Q: How can a helical binder grip a sheet whose hydrophobic and aromatic side chains are ringed by charged ones? That is the problem posed by this site on an ester cyclase from Actinomycetes.

Target: MDTEANKRTVRRVFEEAFTQGDLDVVDACLAPEAVDRHPFADDEPDFRAHLKGNIRMLRAALPDLAASVEDLVAEGDRVAARVHLTGTHTGAPLFGIAPTGSRVAVEQFHIVQCDEGARGVRHWAYVGVDQLAAQVAVTAAI

Starting binder: MSEEDRKRLKEIMILLMFMFYYFKNNDDDDDDDDKKQILRLFIKLLKFIAKSPKMAEYAEKVVEFIKLRYF

A model of the two together, with the target as the first chain:
């Protein structure tokens, strides 16, 4: 296994797919069998399609979306990342809320398990959906 | 406490919540060696967050809690 290749894979998803909108990177960096694991819901069995959909949604709402990898560490076949996600709500509605120019900034934690080809096969995260929704909703109030 | 310290404590709390979610979802799936590998990942992230001497003291208490809870 190659921990530096695994780290590069994870960094590419945030910097190229999230920040630059290059969704082909999702297919290059995640295995077709990749699964998103959830603590309180069923797993997402088609993680590549799910992730591309989420990135499209976020970028439509936040045209200046940026996902900055702040810390990146590996042990064995797993990579852990601390990611700072930022944007300005000027695009499409998000969580049913029309854009108000709200600035959003959330901290996220991710773990990706990689295969021998340095492609992600399982993912766990704390992505701060409640915090993001609250930030958008606060400025939407009259 | 400083605003930077408050931000770091919030990040540590979020990391602990993430660790709880990870092990709740995977408690029966991982063997002891896998669990120790994952705990080392969480500890590495914690140390990166807790760079100041004051935060490093908090981080060491968090590490002891992790060891008691998951060992």
């Amino acid at each position: 296994m190659d921990t530096e290749a695994n780290k590069r894979t994870v960094r590419r998803v945030f910097e190229e797919a999230f920040t630059q909108g290059d969704l082909d990177v999702v297919d290059a960096c995640l295995a077709p069998e990749a699964v998103d694991r959830h603590p309180f819901a069923d797993d997402e069995p088609d993680f590549r399609a799910h992730l591309k959909g989420n990135i499209r949604m976020l970028r439509a709402a936040l045209p200046d979306l940026a996902a900055s990898v702040e810390d990146l560490v590996a042990e064995g076949d797993r990579v852990a990342a601390r990611v700072h996600l930022t944007g300005t709500h000027t695009g499409a509605p998000l969580f049913g809320i029309a854009p108000t120019g709200s600035r959003v900034a959330v901290e996220q934690f991710h773990i990706v398990q990689c295969d021998e080809g340095a492609r992600g096969v399982r993912h766990w995260a704390y992505v701060g959906v409640d915090q993001l929704a609250a930030q958008v909703a606060v400025t939407a109030a009259i | 406490m400083s605003e930077e310290d408050r931000k770091r404590l919030k990040e540590i709390m979020i990391l602990l919540m993430f660790m709880f979610y990870y092990f709740k979802n995977n408690d029966d799936d991982d063997d002891d060696d896998d669990k120790k590998q994952i705990l080392r990942l969480f500890i590495k992230l914690l140390k990166f967050i807790a760079k100041s001497p004051k935060m490093a003291e908090y981080a060491e208490k968090v590490v002891e809690f992790i060891k008691l809870r998951y060992f």

A: It must cover the nonpolar patch while accommodating the charges. Binder helix 1 lies over target F109, W124 and Y126, and helix 2 over target V73, A80 and I111. An acidic binder loop between them faces target R37 and R78. All structures and outcomes here are computed from models of the interface, not measured.

Q: The first trial is I14->Q/L41->V. Binder I14 rests on target F109 and Y126, and L41 on the stretch from V73 to A80. What happens?

A: Predicted binding is improved, and both edits carry forward. Q14 keeps target F109 but leaves Y126, while V41 trades V73 for V79 and I111. Binder D30 also gains a salt bridge to target R37. The contacts do not reveal which edit helps.

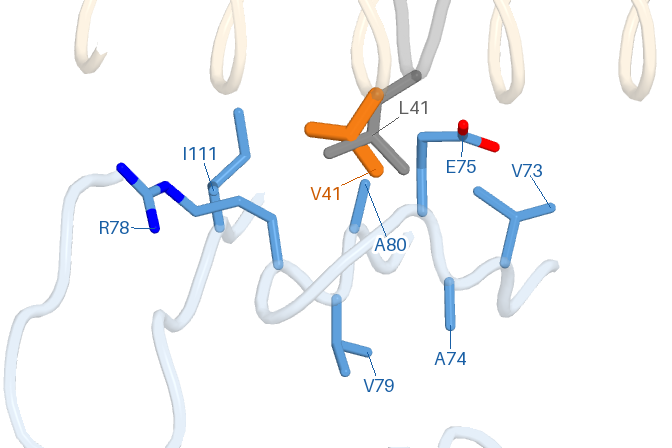
L41->V among target V73, V79, A80 and I111, with the old side chain gray, the new one orange and target residues blue. In every panel, a dashed line is a polar contact in that particular model; the text follows the consensus of the predictions, so the two can differ.

Q: Next is F18->L/Y21->Q/F42->L. In helix 1, F18 spans target F109, I111 and W124 through Y126, and Y21 touches H38. F42 has no steady partner.

A: This ranks far lower than the best design so far. L18 loses target I111 and W124, while Q21 meets F40 and L42 meets I111. Leucine may be a poor substitute for a broad ring on this aromatic patch, though the edits are not separated.

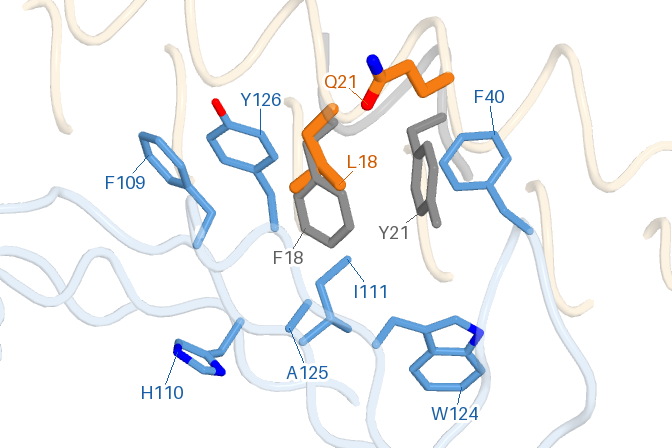
F18->L/Y21->Q with target F40, F109, I111, W124 and Y126.

Q: What about I38->L/F48->L/I49->V in helix 2? I38 touches target I111 and W124, F48 covers D71 and V73, and I49 grazes D71, R82 and F109.

A: Predicted binding is essentially unchanged, and the edits are not kept. L38 adds target R78, L48 holds the same partners, and V49 loses only a marginal contact with F109. These swaps probably preserve enough nonpolar surface.

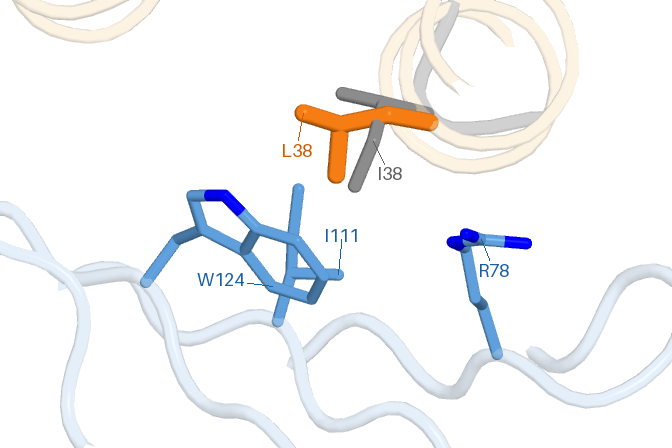
I38->L with target R78, I111 and W124.

Q: Consider L15->F/N26->G/R40->N/K44->R. L15 touches target F109, N26 brushes R37 and W124, and R40 brushes E75. K44 lies against target V73, hydrogen-bonds to the A74 backbone and forms a salt bridge with E75.

A: The variant is far inferior by the score. It cannot be placed reliably on the target, so there are no new contacts to read. Crowding by F15 or a poorer fit of R44 is conceivable, but speculative.

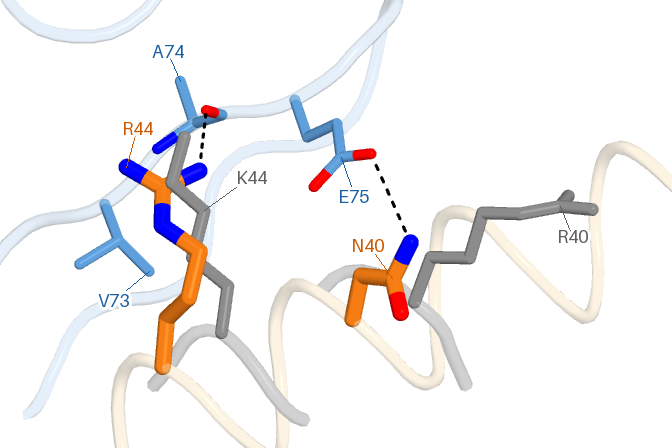
K44->R/R40->N near target V73, A74 and E75.

Q: And M17->Q/Y21->W/N26->S/I38->V? M17 rests on target Y126, Y21 on H38, and I38 on I111 and W124, while N26 skims R37 and W124.

A: Predicted binding is reduced. W21 reaches target P39 and W124, but Q17 only grazes Y126, S26 has no steady partner, and V38 touches just R78. Binder D30 and D34 also lose salt bridges. The added ring apparently cannot offset these losses.

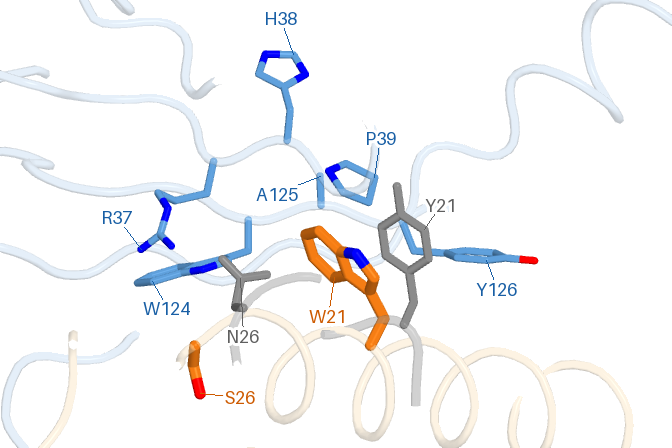
Y21->W/N26->S with target R37, H38, P39 and W124.

Q: How does F42->T/K44->L/I49->R fare? F42 has no regular target contact, K44 engages V73, A74 and E75, and I49 grazes D71, R82 and F109.

A: It is much less likely to bind, by the model, and yields no trustworthy bound arrangement. Leucine cannot replace lysine's polar bonds, and R49 would put positive charge near target R82. Either could contribute.

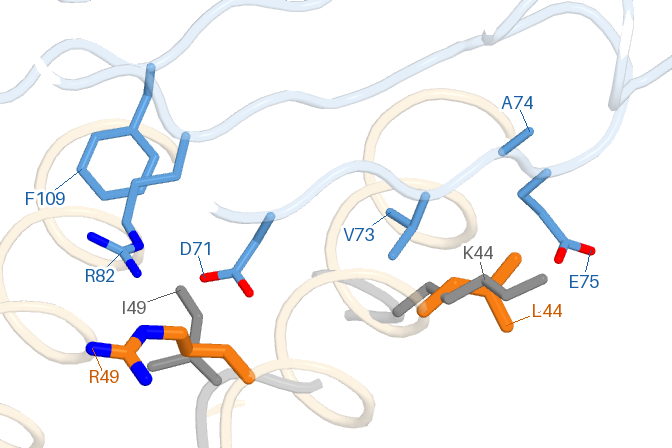
I49->R/K44->L laid onto the earlier design's pose, near target D71, A74, E75 and R82.

Q: Take F18->L/V41->L. F18 covers the target's aromatic patch and I111, while V41 sits among A74, E75, R78 through A80, and I111.

A: The pair is predicted to be strongly deleterious. L18 still reaches most of the patch but loses target Y126, and L41 regains its starting contacts. Since F18->L recurs in another large drop, the missing ring is the likelier cause.

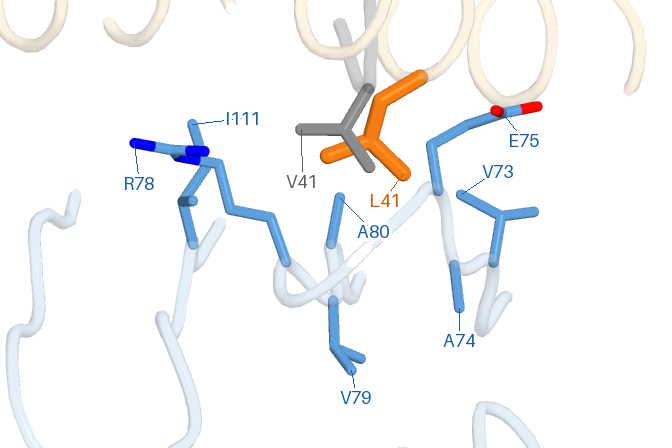
V41->L among target V73, E75, R78, A80 and I111.

Q: Now D34->E/F48->L. Binder D34 forms salt bridges with target R78 and R122, and F48 lies over D71 and V73.

A: This ranks lower. E34 only skims target R78 and Q113, and L48 loses V73. F48->L was part of a neutral trial, so suspicion falls on the longer acid, which may overshoot its arginine partners.

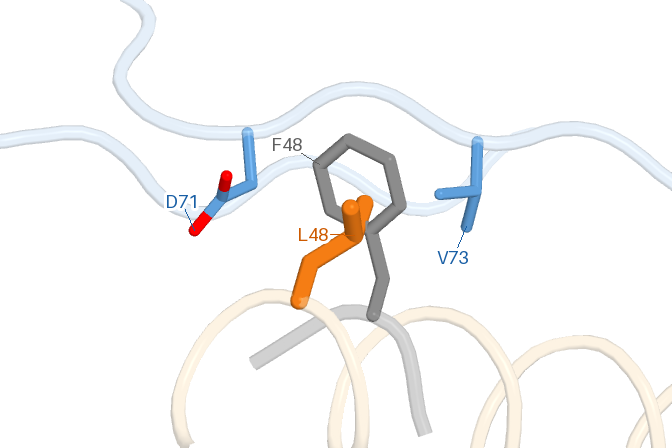
F48->L beside target D71 and V73.

Q: What of Q14->Y/L15->Y, where both old residues touch target F109?

A: Predicted binding is sharply reduced. Both tyrosines still meet target F109, but binder M17 loses target Y126 and binder L45 loses F109. The bulky rings may displace their neighbors without gaining new partners.

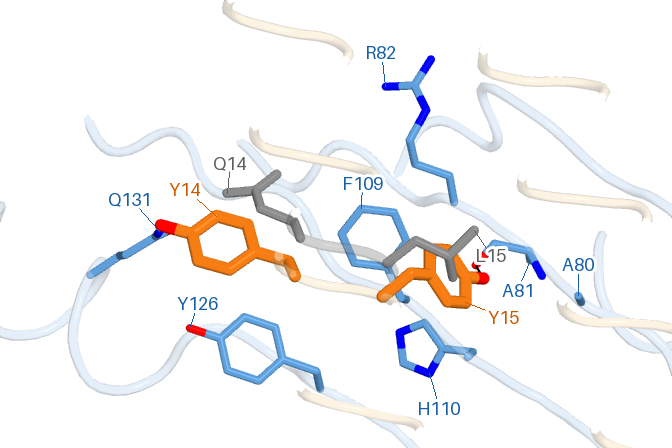
L15->Y/Q14->Y with target R82, F109, Y126 and Q131.

Q: Then comes I38->Y/V41->F/K44->L. I38 contacts target I111 and W124, V41 nestles around A80, and K44 bonds to A74 and E75.

A: By the score it is far inferior, and its position on the target is unresolved. The rings may be too large to sit against the sheet, and lysine's polar bonds are again unavailable.

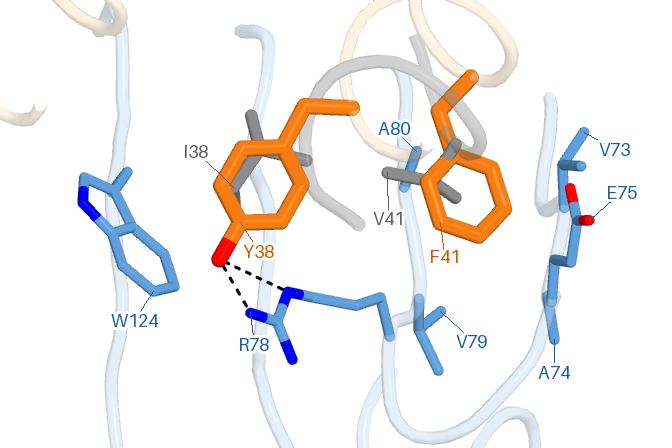
V41->F/I38->Y near target V73, R78, A80 and W124.

Q: Suppose helix 1 takes E11->R/L16->R/Y21->D. E11 forms a salt bridge with target R82 but lies near the like-charged E107. L16 has no steady partner, and Y21 touches target H38.

A: These edits are predicted to be beneficial together, giving a new best design so far. R11 lies against target R82 despite their shared charge, R16 makes no steady contact, and D21 grazes Y126. Unfavorable pairings of binder E11 with target E107 and binder R8 with target R82 disappear, but the contacts do not clearly explain the gain.

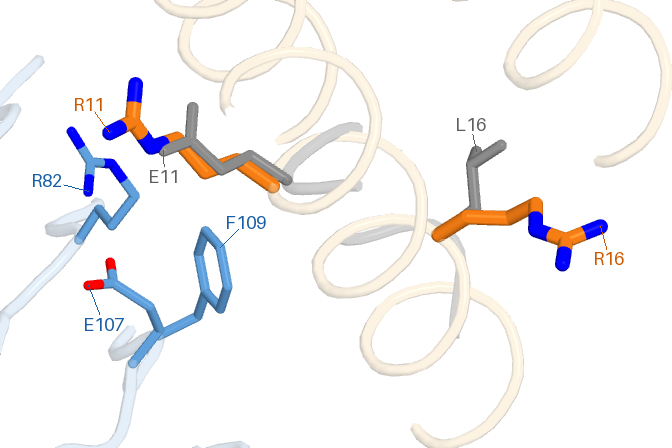
E11->R/L16->R with target R82, E107 and F109.

Q: What follows from R40->K/F42->H/F48->I? Binder R40 brushes target E75, F42 now touches I111, and F48 covers D71 and V73.

A: The variant is less likely to bind, by the model. K40 settles against target E75, but H42 loses I111 and I48 loses V73. Thinner hydrophobic coverage by helix 2 is a plausible reason.

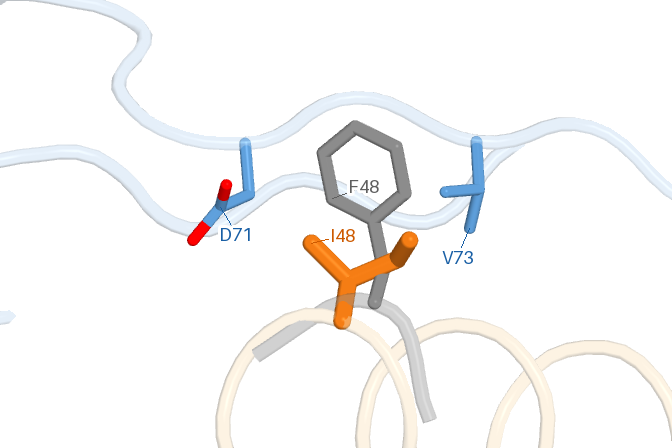
F48->I beside target D71 and V73.

Q: Next, R11->Y/D34->N/R40->E/V41->D. R11 touches target R82, D34 pairs with R78 and R122, R40 brushes E75, and V41 contacts E75, R78, A80 and I111.

A: It ranks much lower. Y11 touches target R82 and E107, N34 loses its salt bridges, and E40 has no steady partner. D41 pairs with target R78, but partly burying a charge is probably costly. Binder F18 also loses target F109 and I111.

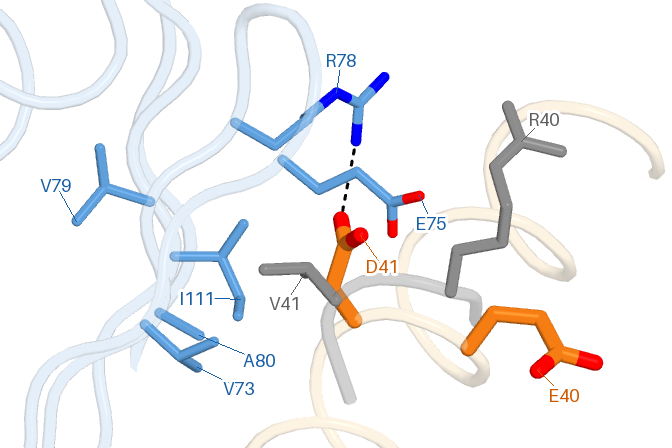
V41->D/R40->E with target E75, R78, A80 and I111.

Q: And D30->E/Q37->I/V41->L/Y70->F? Loop residue D30 pairs with target R37, binder Q37 hydrogen-bonds to R78, and V41 contacts E75, R78, A80 and I111. Y70, in helix 3, has no steady partner.

A: Predicted binding is greatly improved, and this becomes the best design so far. E30 pairs with target R78, I37 lies against E75 and R78, and L41 reaches V73 and A74 while leaving I111. F70 makes no steady contact. Binder R11 now forms a salt bridge with target E107. Fuller nonpolar coverage and rearranged charge pairs may both help, but no edit can be credited alone.

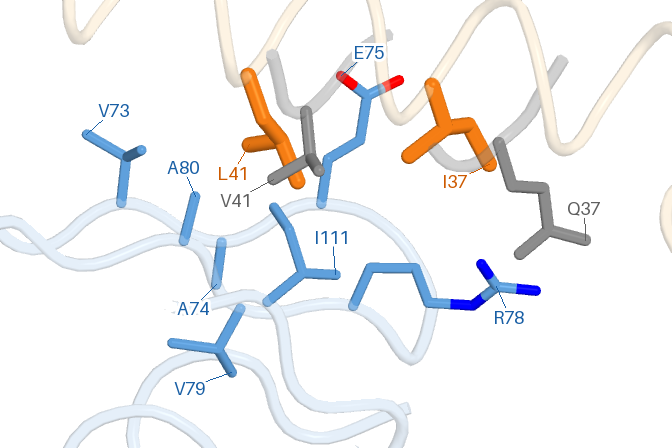
V41->L/Q37->I with target V73, A74, E75, R78 and A80.

Q: Consider Q14->I/F18->T/N26->D/F48->S. Q14 touches target Y126 and hydrogen-bonds to Q131, F18 spans the aromatic patch, N26 hydrogen-bonds to R37 and W124, and F48 covers D71 and V73.

A: The result is inferior by the score. I14 touches target E107, F109 and Y126 but gives up Q131. T18 loses H110, I111 and A125, D26 has no steady partner, and S48 hydrogen-bonds to D71 but leaves V73. Lost ring surface and hydrogen bonds probably outweigh the additions.

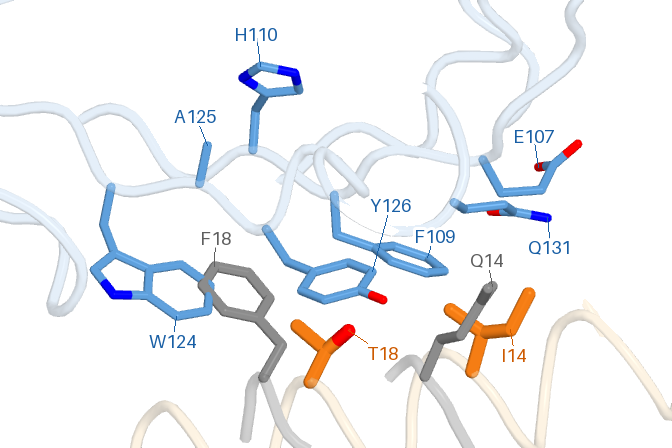
F18->T/Q14->I with target E107, F109, W124, Y126 and Q131.

Q: What about E30->K/L45->F/I49->M? E30 pairs with target R78, L45 rests on A80, and I49 touches R82 and F109.

A: The set is predicted to be highly deleterious. F45 spreads from target V73 to F109 and M49 adds D71, but K30 loses its partner, and binder R11 loses target E107. Charge reversal near the target's arginines or crowding by F45 could outweigh the wider contact.

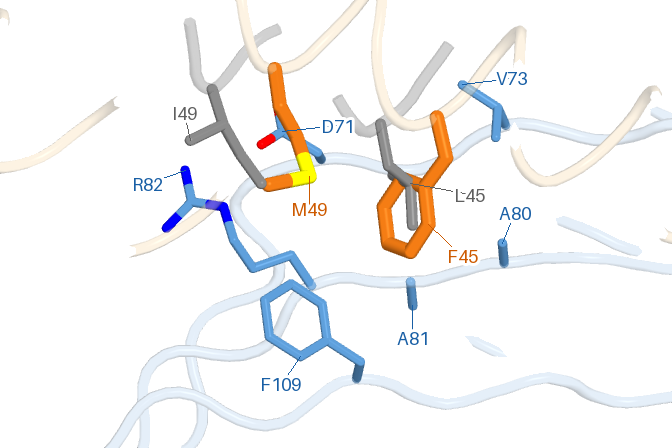
L45->F/I49->M with target D71, V73, A80, R82 and F109.

Q: Which design is best overall?

A: The one produced by D30->E/Q37->I/V41->L/Y70->F. It ranks far higher than the start and has a confidently predicted interface. It carries E11->R/I14->Q/L16->R/Y21->D/D30->E/Q37->I/Y70->F, with leucine restored at position 41.

Final binder: MSEEDRKRLKRIMQLRMFMFDYFKNNDDDEDDDDKKIILRLFIKLLKFIAKSPKMAEYAEKVVEFIKLRFF

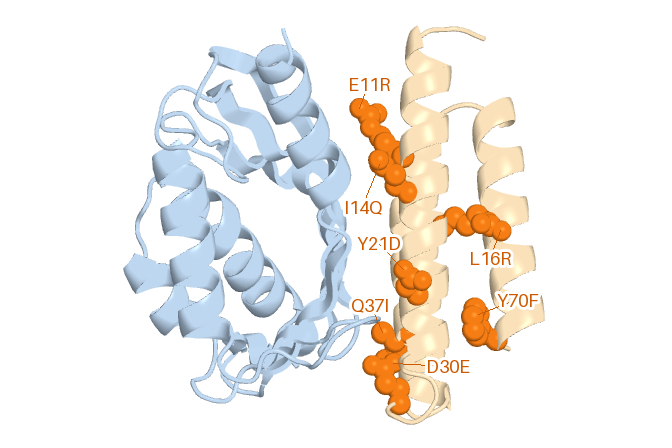
The final complex, with the target pale blue, the binder pale orange and side chains that differ from the start as orange spheres.

Q: What does this target want from a binder?

A: Edits always came in groups, so lessons about single positions are inferences. The predictions favor phenylalanine at binder position 18, over target F109, W124 and Y126, flanked by L15 and M17. In helix 2 they favor moderate aliphatic side chains at 37, 38, 41 and 45, with hydrophobic residues at 42, 48 and 49.

Around that core, they favor binder acids at 30 and 34 facing target R78, lysine at 44 near target V73 and E75, and hydrogen-bonding amides at 14 and 26. The final model also pairs binder R11 with target E107.

The predictions disfavor variants that shrink binder F18, replace K44, put rings at 14, 15, 38, 41 or 45, place a charge at 41, or remove the acids facing the target's arginines.